# Editing a minibinder against a DUF5615 protein

The target is a DUF5615 domain-containing protein.

Target sequence: MKFVADENLDRQVVERLRGDGHVVWYVAEMAPGVSDQDVLNLANHEQAVLVTADKDFGELVFRQHLLSPGVILLRLTELLPTVKAEVLARAITGHMKEMAGNFVVVSHRAIRIRQSRT

Starting binder: SELEKEFKKEQKELKKEVKRIAKEAGAKIKITLKPPPFVYKLDTDSEELWKEFEEKLEKFFKKFPGVQ

This is the structural model for those sequences.
Amino acid sequence: MKFVADENLDRQVVERLRGDGHVVWYVAEMAPGVSDQDVLNLANHEQAVLVTADKDFGELVFRQHLLSPGVILLRLTELLPTVKAEVLARAITGHMKEMAGNFVVVSHRAIRIRQSRT
Amino acid sequence: SELEKEFKKEQKELKKEVKRIAKEAGAKIKITLKPPPFVYKLDTDSEELWKEFEEKLEKFFKKFPGVQ
């Protein structure tokens, strides 16, 4: 899959996704001052899923249909970065088809998926 | 083990509850409880339904913090 990981995502998460064969644009590796609009433009151009830990940003992007490939919101803040990477990697491996185009909330024990009707 | 039995019982009740709420709202829900992680998929454009759904799931998992 293709992903855009926002600036605040742990590097260990990005490295795991790349190690599993996914293409990942990591905002923290980009020039300083890259805007949310720049991130969304890249994600739409590459048809990449946004991965973020920012609930308000993720929800805004989905509700306003700003990114057709969909959004993954990580709610794993209390976990070690390598554990976050493992949880996300397993979620993607098990449920990739259900994530595309949807709003997906990944927590330690559950995956919650919102599919838009419109 | 008694905690695990209670978790499974309460999880079945949660499944019934969220299915009822989705049906009453005319939304489709798909639930996969095995193997973990548990997957709950809801089709809705309603922010109110999504918020209620998320609140019920979070309340359930707070009740069983050590159960997978």

Nothing here is measured at the bench: every structure and every effect on binding is a computed prediction.

## Step 1: E54F/F61W

On the binder's second helix, Glu54 lies against target Arg112 in a salt bridge. Phe61 touches target Arg109 and Ala110 and makes a backbone hydrogen bond to Arg109. E54F/F61W appears to impair predicted binding severely, so the start remains the working design.

The variant cannot be placed reliably on the target. Removing Arg112's acidic partner is a plausible cost, but the bulkier tryptophan could also be responsible.

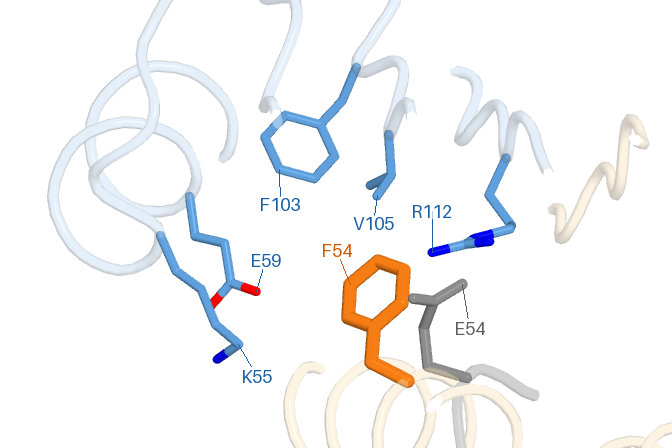
E54F beside target Lys55, Glu59, Phe103, Val105 and Arg112, with the old side chain gray, the new one orange and target residues blue. Only one of the repeated predictions is pictured each time, with dashes for its possible hydrogen bonds; the discussion ignores those that don't recur across predictions.

## Step 2: E58F

Binder Glu58, on the same helix, forms a salt bridge with target Arg75. I'd call E58F a heavy loser for predicted binding, and it is dropped.

The phenylalanine finds no lasting partner. Binder Gln68 reaches target Arg109, but hydrogen bonds to target Arg109, Arg117 and Thr118 disappear. The charge pair probably helps seat the helix in a way the ring cannot.

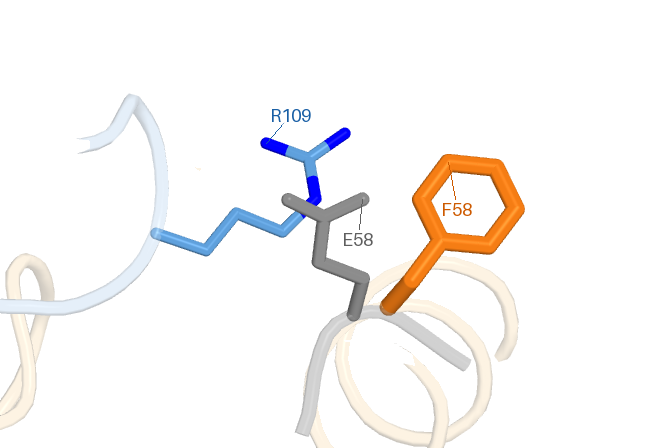
E58F with target Arg109, the old binder superimposed on the new pose.

## Step 3: P36L

Binder Pro36 sits in the loop before the second strand, without consistent target contact. With P36L, the modelled association seems to improve, and this becomes the working design.

Leu36 now rests against target Arg109, although binder Phe61 leaves target Ala110. Arginine has a hydrocarbon stem beneath its charged tip, and leucine may reach that surface better than the compact proline.

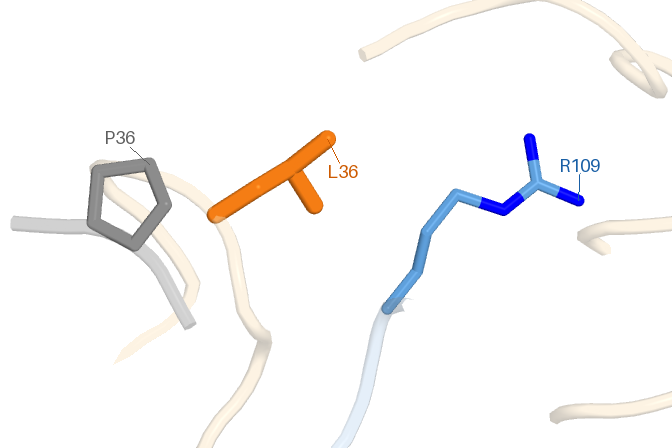
P36L beside target Arg109.

## Step 4: V18L/T44S

Binder Val18, in the first helix, has no regular target partner. Thr44, ending the second strand, pairs backbone to backbone with target Gln115 and makes a backbone hydrogen bond to target Arg114. V18L/T44S appears to weaken predicted binding greatly, and neither swap is kept.

Leu18 stays off the interface, while Ser44 only grazes Arg114. Binder Asp43 gains Gln115, but losses elsewhere include binder Leu36 on target Arg109 and binder Trp50 on target Phe103. The strand end may be loosening, though this pair cannot tell us which swap is responsible.

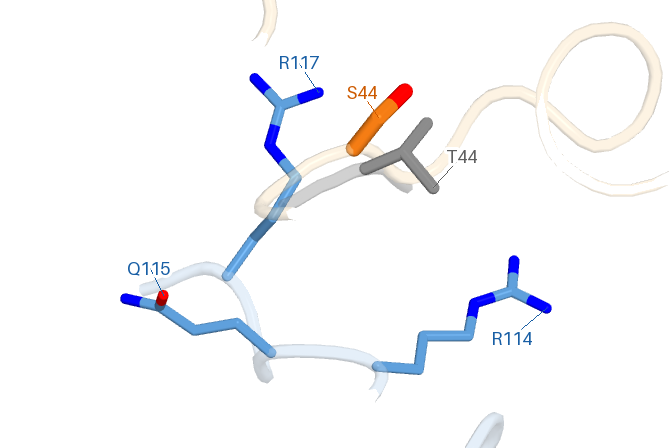
T44S beside target Arg114, Gln115 and Arg117.

## Step 5: T44S/F61M

Binder Thr44 holds target Arg114 and Gln115 through its backbone, while Phe61 touches and hydrogen-bonds to target Arg109. I'd call T44S/F61M a loser for computed binding by a wide margin, so the working design stands.

Met61 preserves the Arg109 contacts, and Ser44 keeps Gln115 but releases Arg114. Binder Lys41 loses its hydrogen bond to Gln115, and binder Trp50 again leaves target Phe103. The losses suggest trouble around the strand, but either swap could contribute.

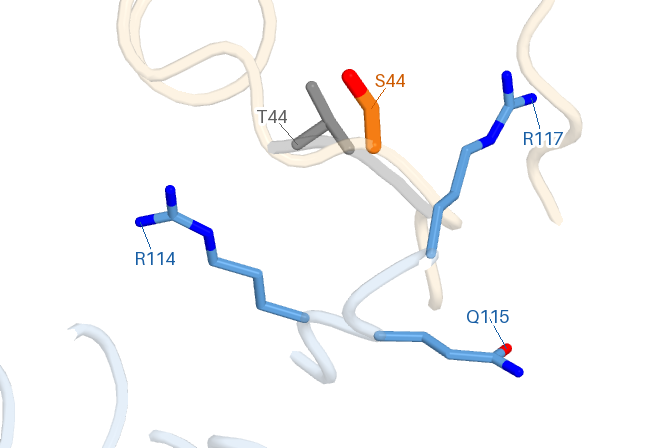
T44S with target Arg114, Gln115 and Arg117.

## Step 6: S46D/E55K

Binder Ser46, just before the second helix, brushes target Arg114, and Glu55, within that helix, has no stable target contact. With S46D/E55K, the predicted association seems to hold, and the pair is not adopted.

Asp46 still only brushes the arginine despite its complementary charge, and Lys55 finds no partner. Binder Leu36 slips off target Arg109 and binder Asp45 loses its backbone bond to Arg114, apparently at little net cost.

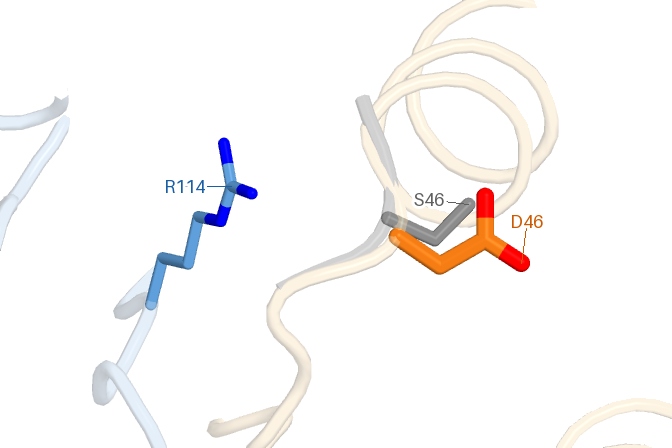
S46D beside target Arg114.

## Step 7: V67D

Val67, in the binder's tail, hydrogen-bonds through its backbone to target Arg109. V67D appears to impair modelled binding and is discarded.

Asp67 loses that bond and merely skims target His108. Packing reshuffles, with binder Tyr40 moving from target Arg112 to Ala110. A charge in place of a hydrophobic side chain may unsettle the tail that presents this backbone.

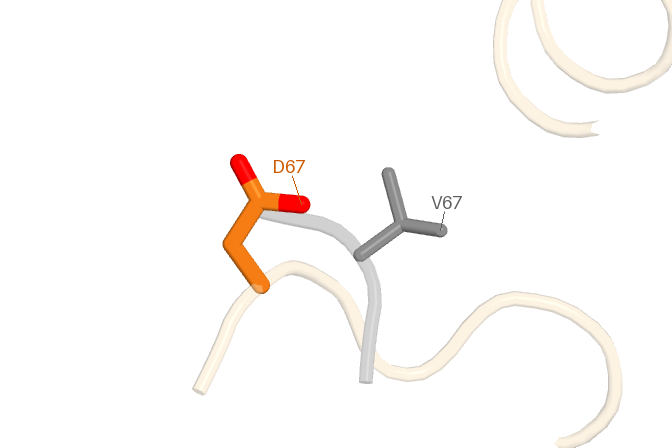
V67D, with the old binder superimposed on the new pose and no target residue near enough to draw.

## Step 8: F61M

Binder Phe61 leans on target Arg109 and bonds to it through the backbone. I'd call F61M alone a loser for predicted binding, and the working design is unchanged.

Methionine makes the same contacts, so they do not explain the decline.

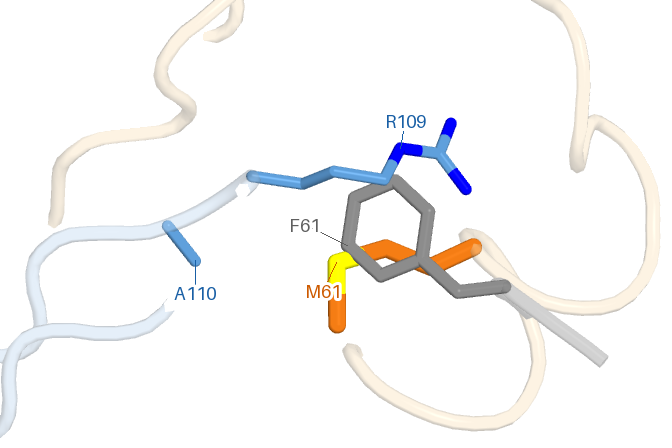
F61M beside target Arg109 and Ala110.

## Step 9: S46D

Binder Ser46 has only its glancing contact with target Arg114. With S46D alone, the computed association seems about level, and serine stays.

Aspartate again fails to engage Arg114 firmly. Binder Asp43 loses a salt bridge to target Arg117, and binder Asp45 its backbone bond to Arg114. An acid near an arginine does not guarantee a useful charge pair.

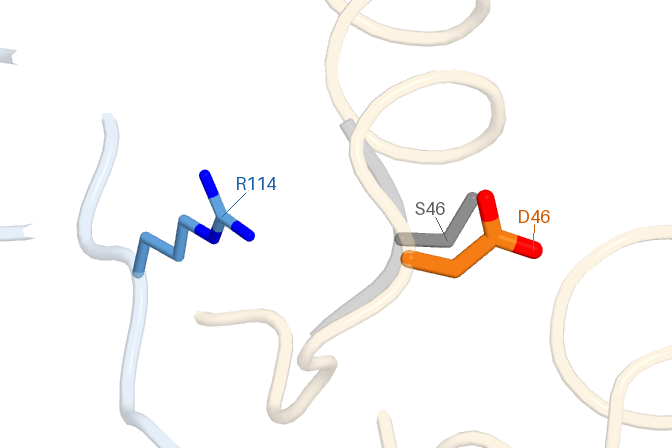
S46D with target Arg114.

## Step 10: L36W/F38Y

Binder Leu36 rests on target Arg109. Phe38, opening the second strand, pairs with the backbone of target Arg109 and Ile111 and touches Ala110. L36W/F38Y appears to damage predicted binding badly and is rejected.

Trp36 still meets Arg109, and Tyr38 keeps the backbone pairing but loses Ala110. Among other shifts, binder Pro37, Tyr40 and Asp45 lose contacts with target Arg109, Arg112 and Ser116, respectively. I suspect added bulk disturbs the strand's seating, but cannot separate the swaps.

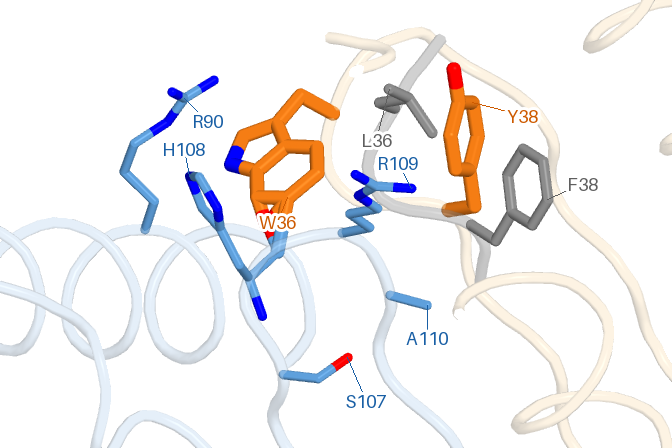
L36W/F38Y among target Arg90, Ser107, His108, Arg109 and Ala110.

## Step 11: F38E/D45S

Binder Phe38 lies along target Arg109 to Ile111. Just past the strand's other end, binder Asp45 hydrogen-bonds to target Arg114, Ser116 and Arg117. I'd call F38E/D45S a major loser for expected binding, and it goes no further.

No trustworthy pose emerges. Trading a ring for a charge at one end and shortening a hydrogen-bond acceptor at the other could each undermine the strand pairing.

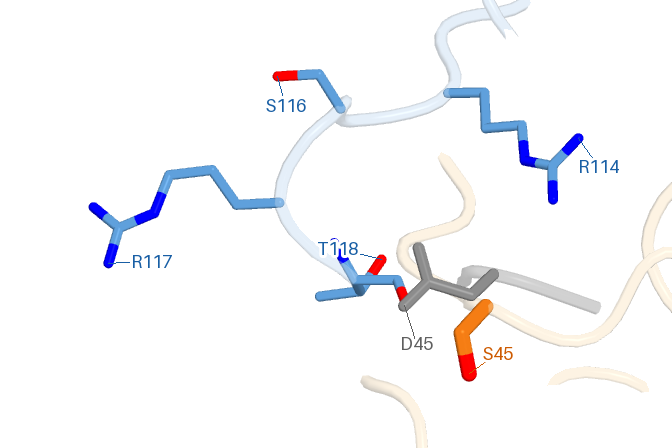
D45S beside target Arg114, Ser116, Arg117 and Thr118.

## Step 12: L33P/F61M

Leu33, in the loop between the binder's strands, makes no sustained target contact, while Phe61 sits against target Arg109. With L33P/F61M, the predicted association seems to improve, and both swaps join P36L in the working design.

Pro33 stays off the target, Met61 retains the Arg109 contacts, and binder Pro37 withdraws from target Arg109, Ala110 and Ile111. Since F61M alone is unfavorable in step 8, L33P makes the difference, at least alongside methionine. The contacts do not explain the gain, though proline may stiffen the loop in a useful shape.

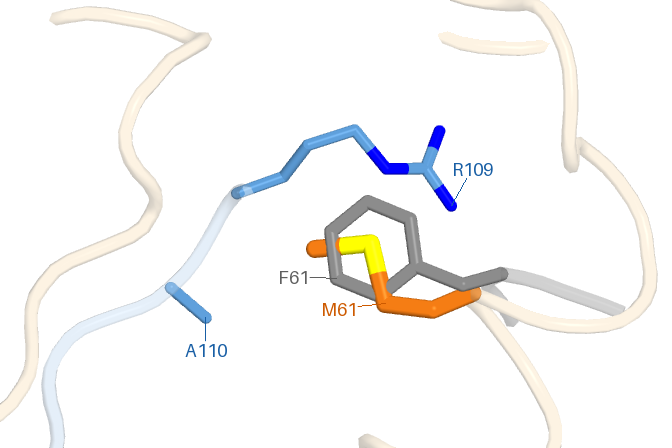
F61M with target Arg109 and Ala110.

## Step 13: G26Y

Binder Gly26, in the loop after the first helix, makes a backbone hydrogen bond to target Arg117. G26Y appears to impair modelled binding sharply, so glycine stays.

The variant has no dependable placement. Glycine allows backbone angles that other residues resist, and this turn may need them.

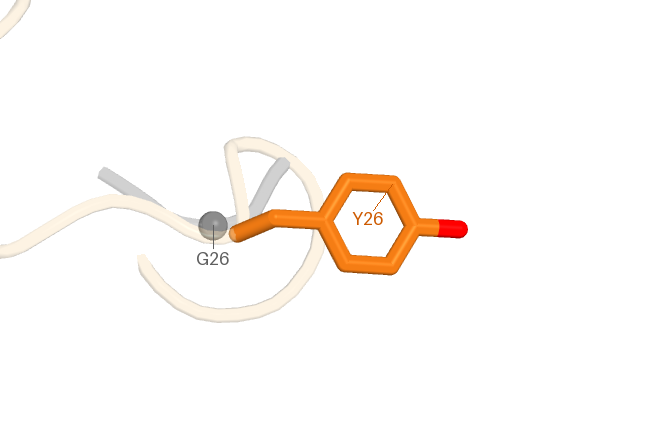
G26Y superimposed on the earlier design's pose, with no target residue near enough to draw.

## Step 14: W50M

Binder Trp50 extends from the second helix across target Phe103, Arg112, Ile113 and Arg114. I'd call W50M a big loser for predicted binding, and tryptophan is retained.

The resulting pose is too uncertain to read. A slender methionine probably cannot cover the aromatic surface and arginine stems that the broad indole spans.

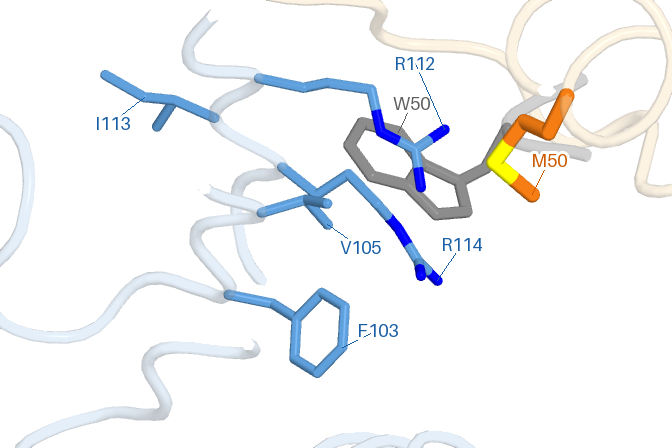
W50M among target Phe103, Val105, Arg112, Ile113 and Arg114.

## Step 15: S46D

Binder Ser46 still skims target Arg114, now in a design carrying Pro33 and Met61. With S46D, the modelled association seems to deteriorate steeply, and the swap is set aside.

Asp46 remains marginal to Arg114. Binder Pro37 returns to target Arg109, Ala110 and Ile111, while binder Met61 loses its backbone bond to Arg109. These shifts hardly explain so large a drop, but the contrast with step 9 suggests that tolerance depends on the rest of the binder.

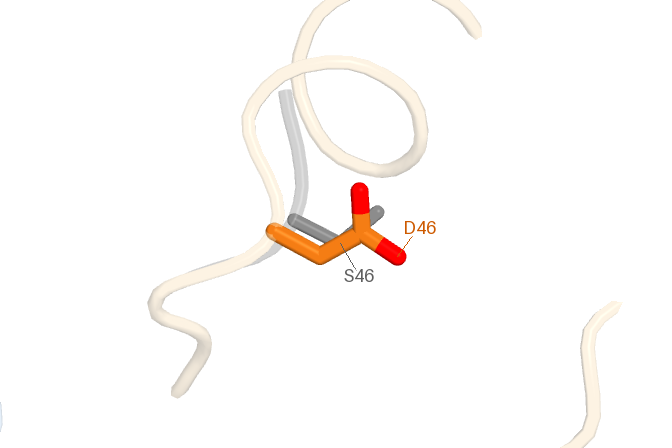
S46D, with no target residue near enough to draw.

## Step 16: F60L

Binder Phe60, in the second helix, has no persistent contact with the target. F60L appears to reduce predicted binding drastically and is not kept.

There is no reliable complex to inspect. My guess is that the ring supports the binder's own core, where a smaller leucine would leave a gap.

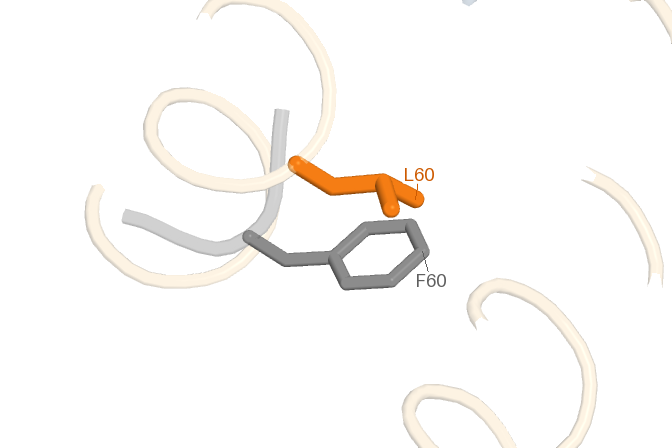
F60L, with no target residue within drawing range.

## Step 17: T44S

Binder Thr44 ties the strand end to target Arg114 and Gln115 through its backbone. I'd call T44S alone a severe loser for computed binding, so threonine remains.

No convincing pose is found. Serine keeps the hydroxyl but lacks the methyl group, and threonine's branching favors an extended strand. Losing that preference could also contribute to steps 4 and 5.

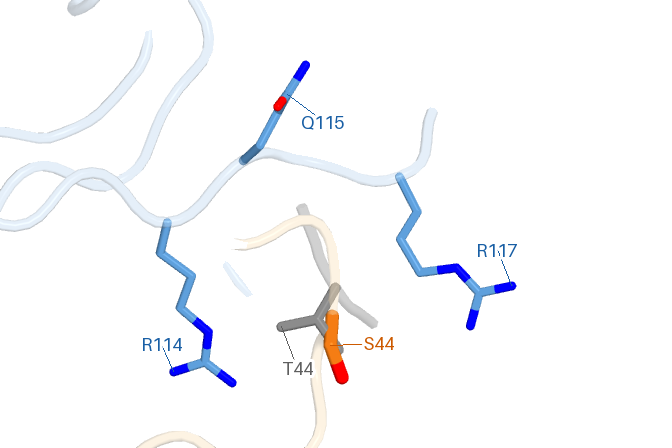
T44S near target Arg114, Gln115 and Arg117.

## Step 18: T44S/S46D

Binder Thr44 bonds to target Arg114 and Gln115, and Ser46 lightly touches Arg114. With T44S/S46D, the predicted association seems to deteriorate greatly, and the working design stands.

Ser44 only grazes target Arg114, Gln115 and Arg117, and Asp46 has no lasting partner. Binder Glu47 gains a salt bridge to target Arg63 and binder Pro37 regains some packing, apparently too little to offset a loosened strand end. Each swap is also unfavorable alone in this background.

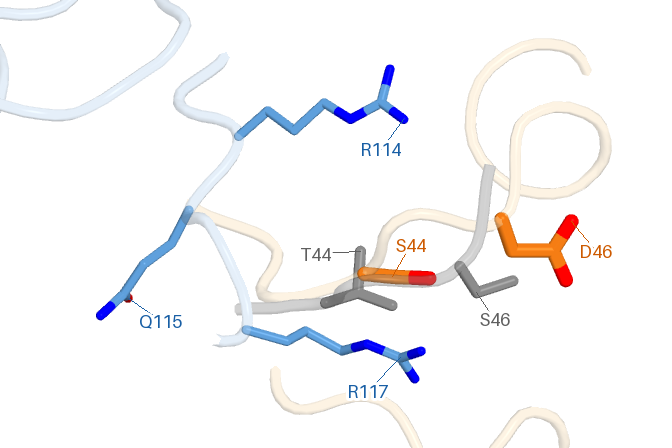
T44S/S46D beside target Arg114, Gln115 and Arg117.

## What this target wants

The best design carries L33P/P36L/F61M. It is predicted to bind far better than the start, with a confidently modelled interface.

Final binder: SELEKEFKKEQKELKKEVKRIAKEAGAKIKITPKPLPFVYKLDTDSEELWKEFEEKLEKFMKKFPGVQ

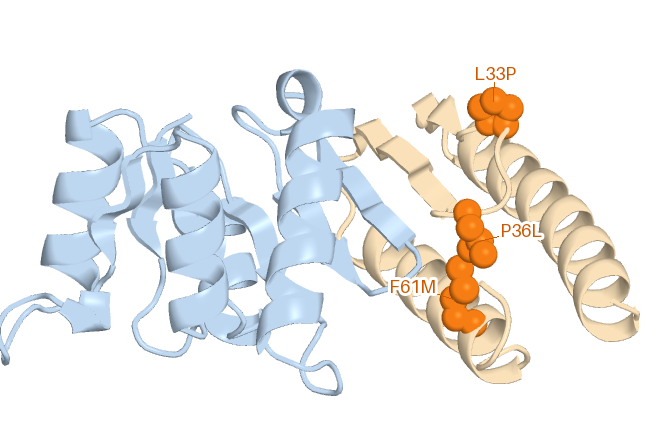
The whole final complex, with the target pale blue, the binder pale orange and the side chains changed by L33P/P36L/F61M as orange spheres.

The predictions favor a binder that extends the target's sheet. Binder Phe38, Tyr40, Leu42 and Thr44 pair with the backbone of target Arg109, Ile111, Ile113 and Gln115, while binder Val39 and Lys41 add side-chain packing. Position 44 favors branched threonine over serine, and binder Asp45 and Gly26 hold target Arg117 just beyond the strand.

On the binder's second helix, the models favor a broad aromatic at 50 and an acid at 58 facing target Arg75. Binder Glu47 and Glu54 likewise pair with target Arg114 and Arg112, though neither is tested alone. Around target Arg109, they favor binder leucine at 36 and valine over aspartate at 67. Methionine at 61 comes out ahead only with proline at 33.

The predictions argue against removing the helix's charge pairs, shrinking binder Trp50 or Phe60, putting a large ring at 26, enlarging 36 and 38 together, or combining F38E with D45S. An extra acid at 46 is at best neutral, and in the final design it is predicted to be very costly.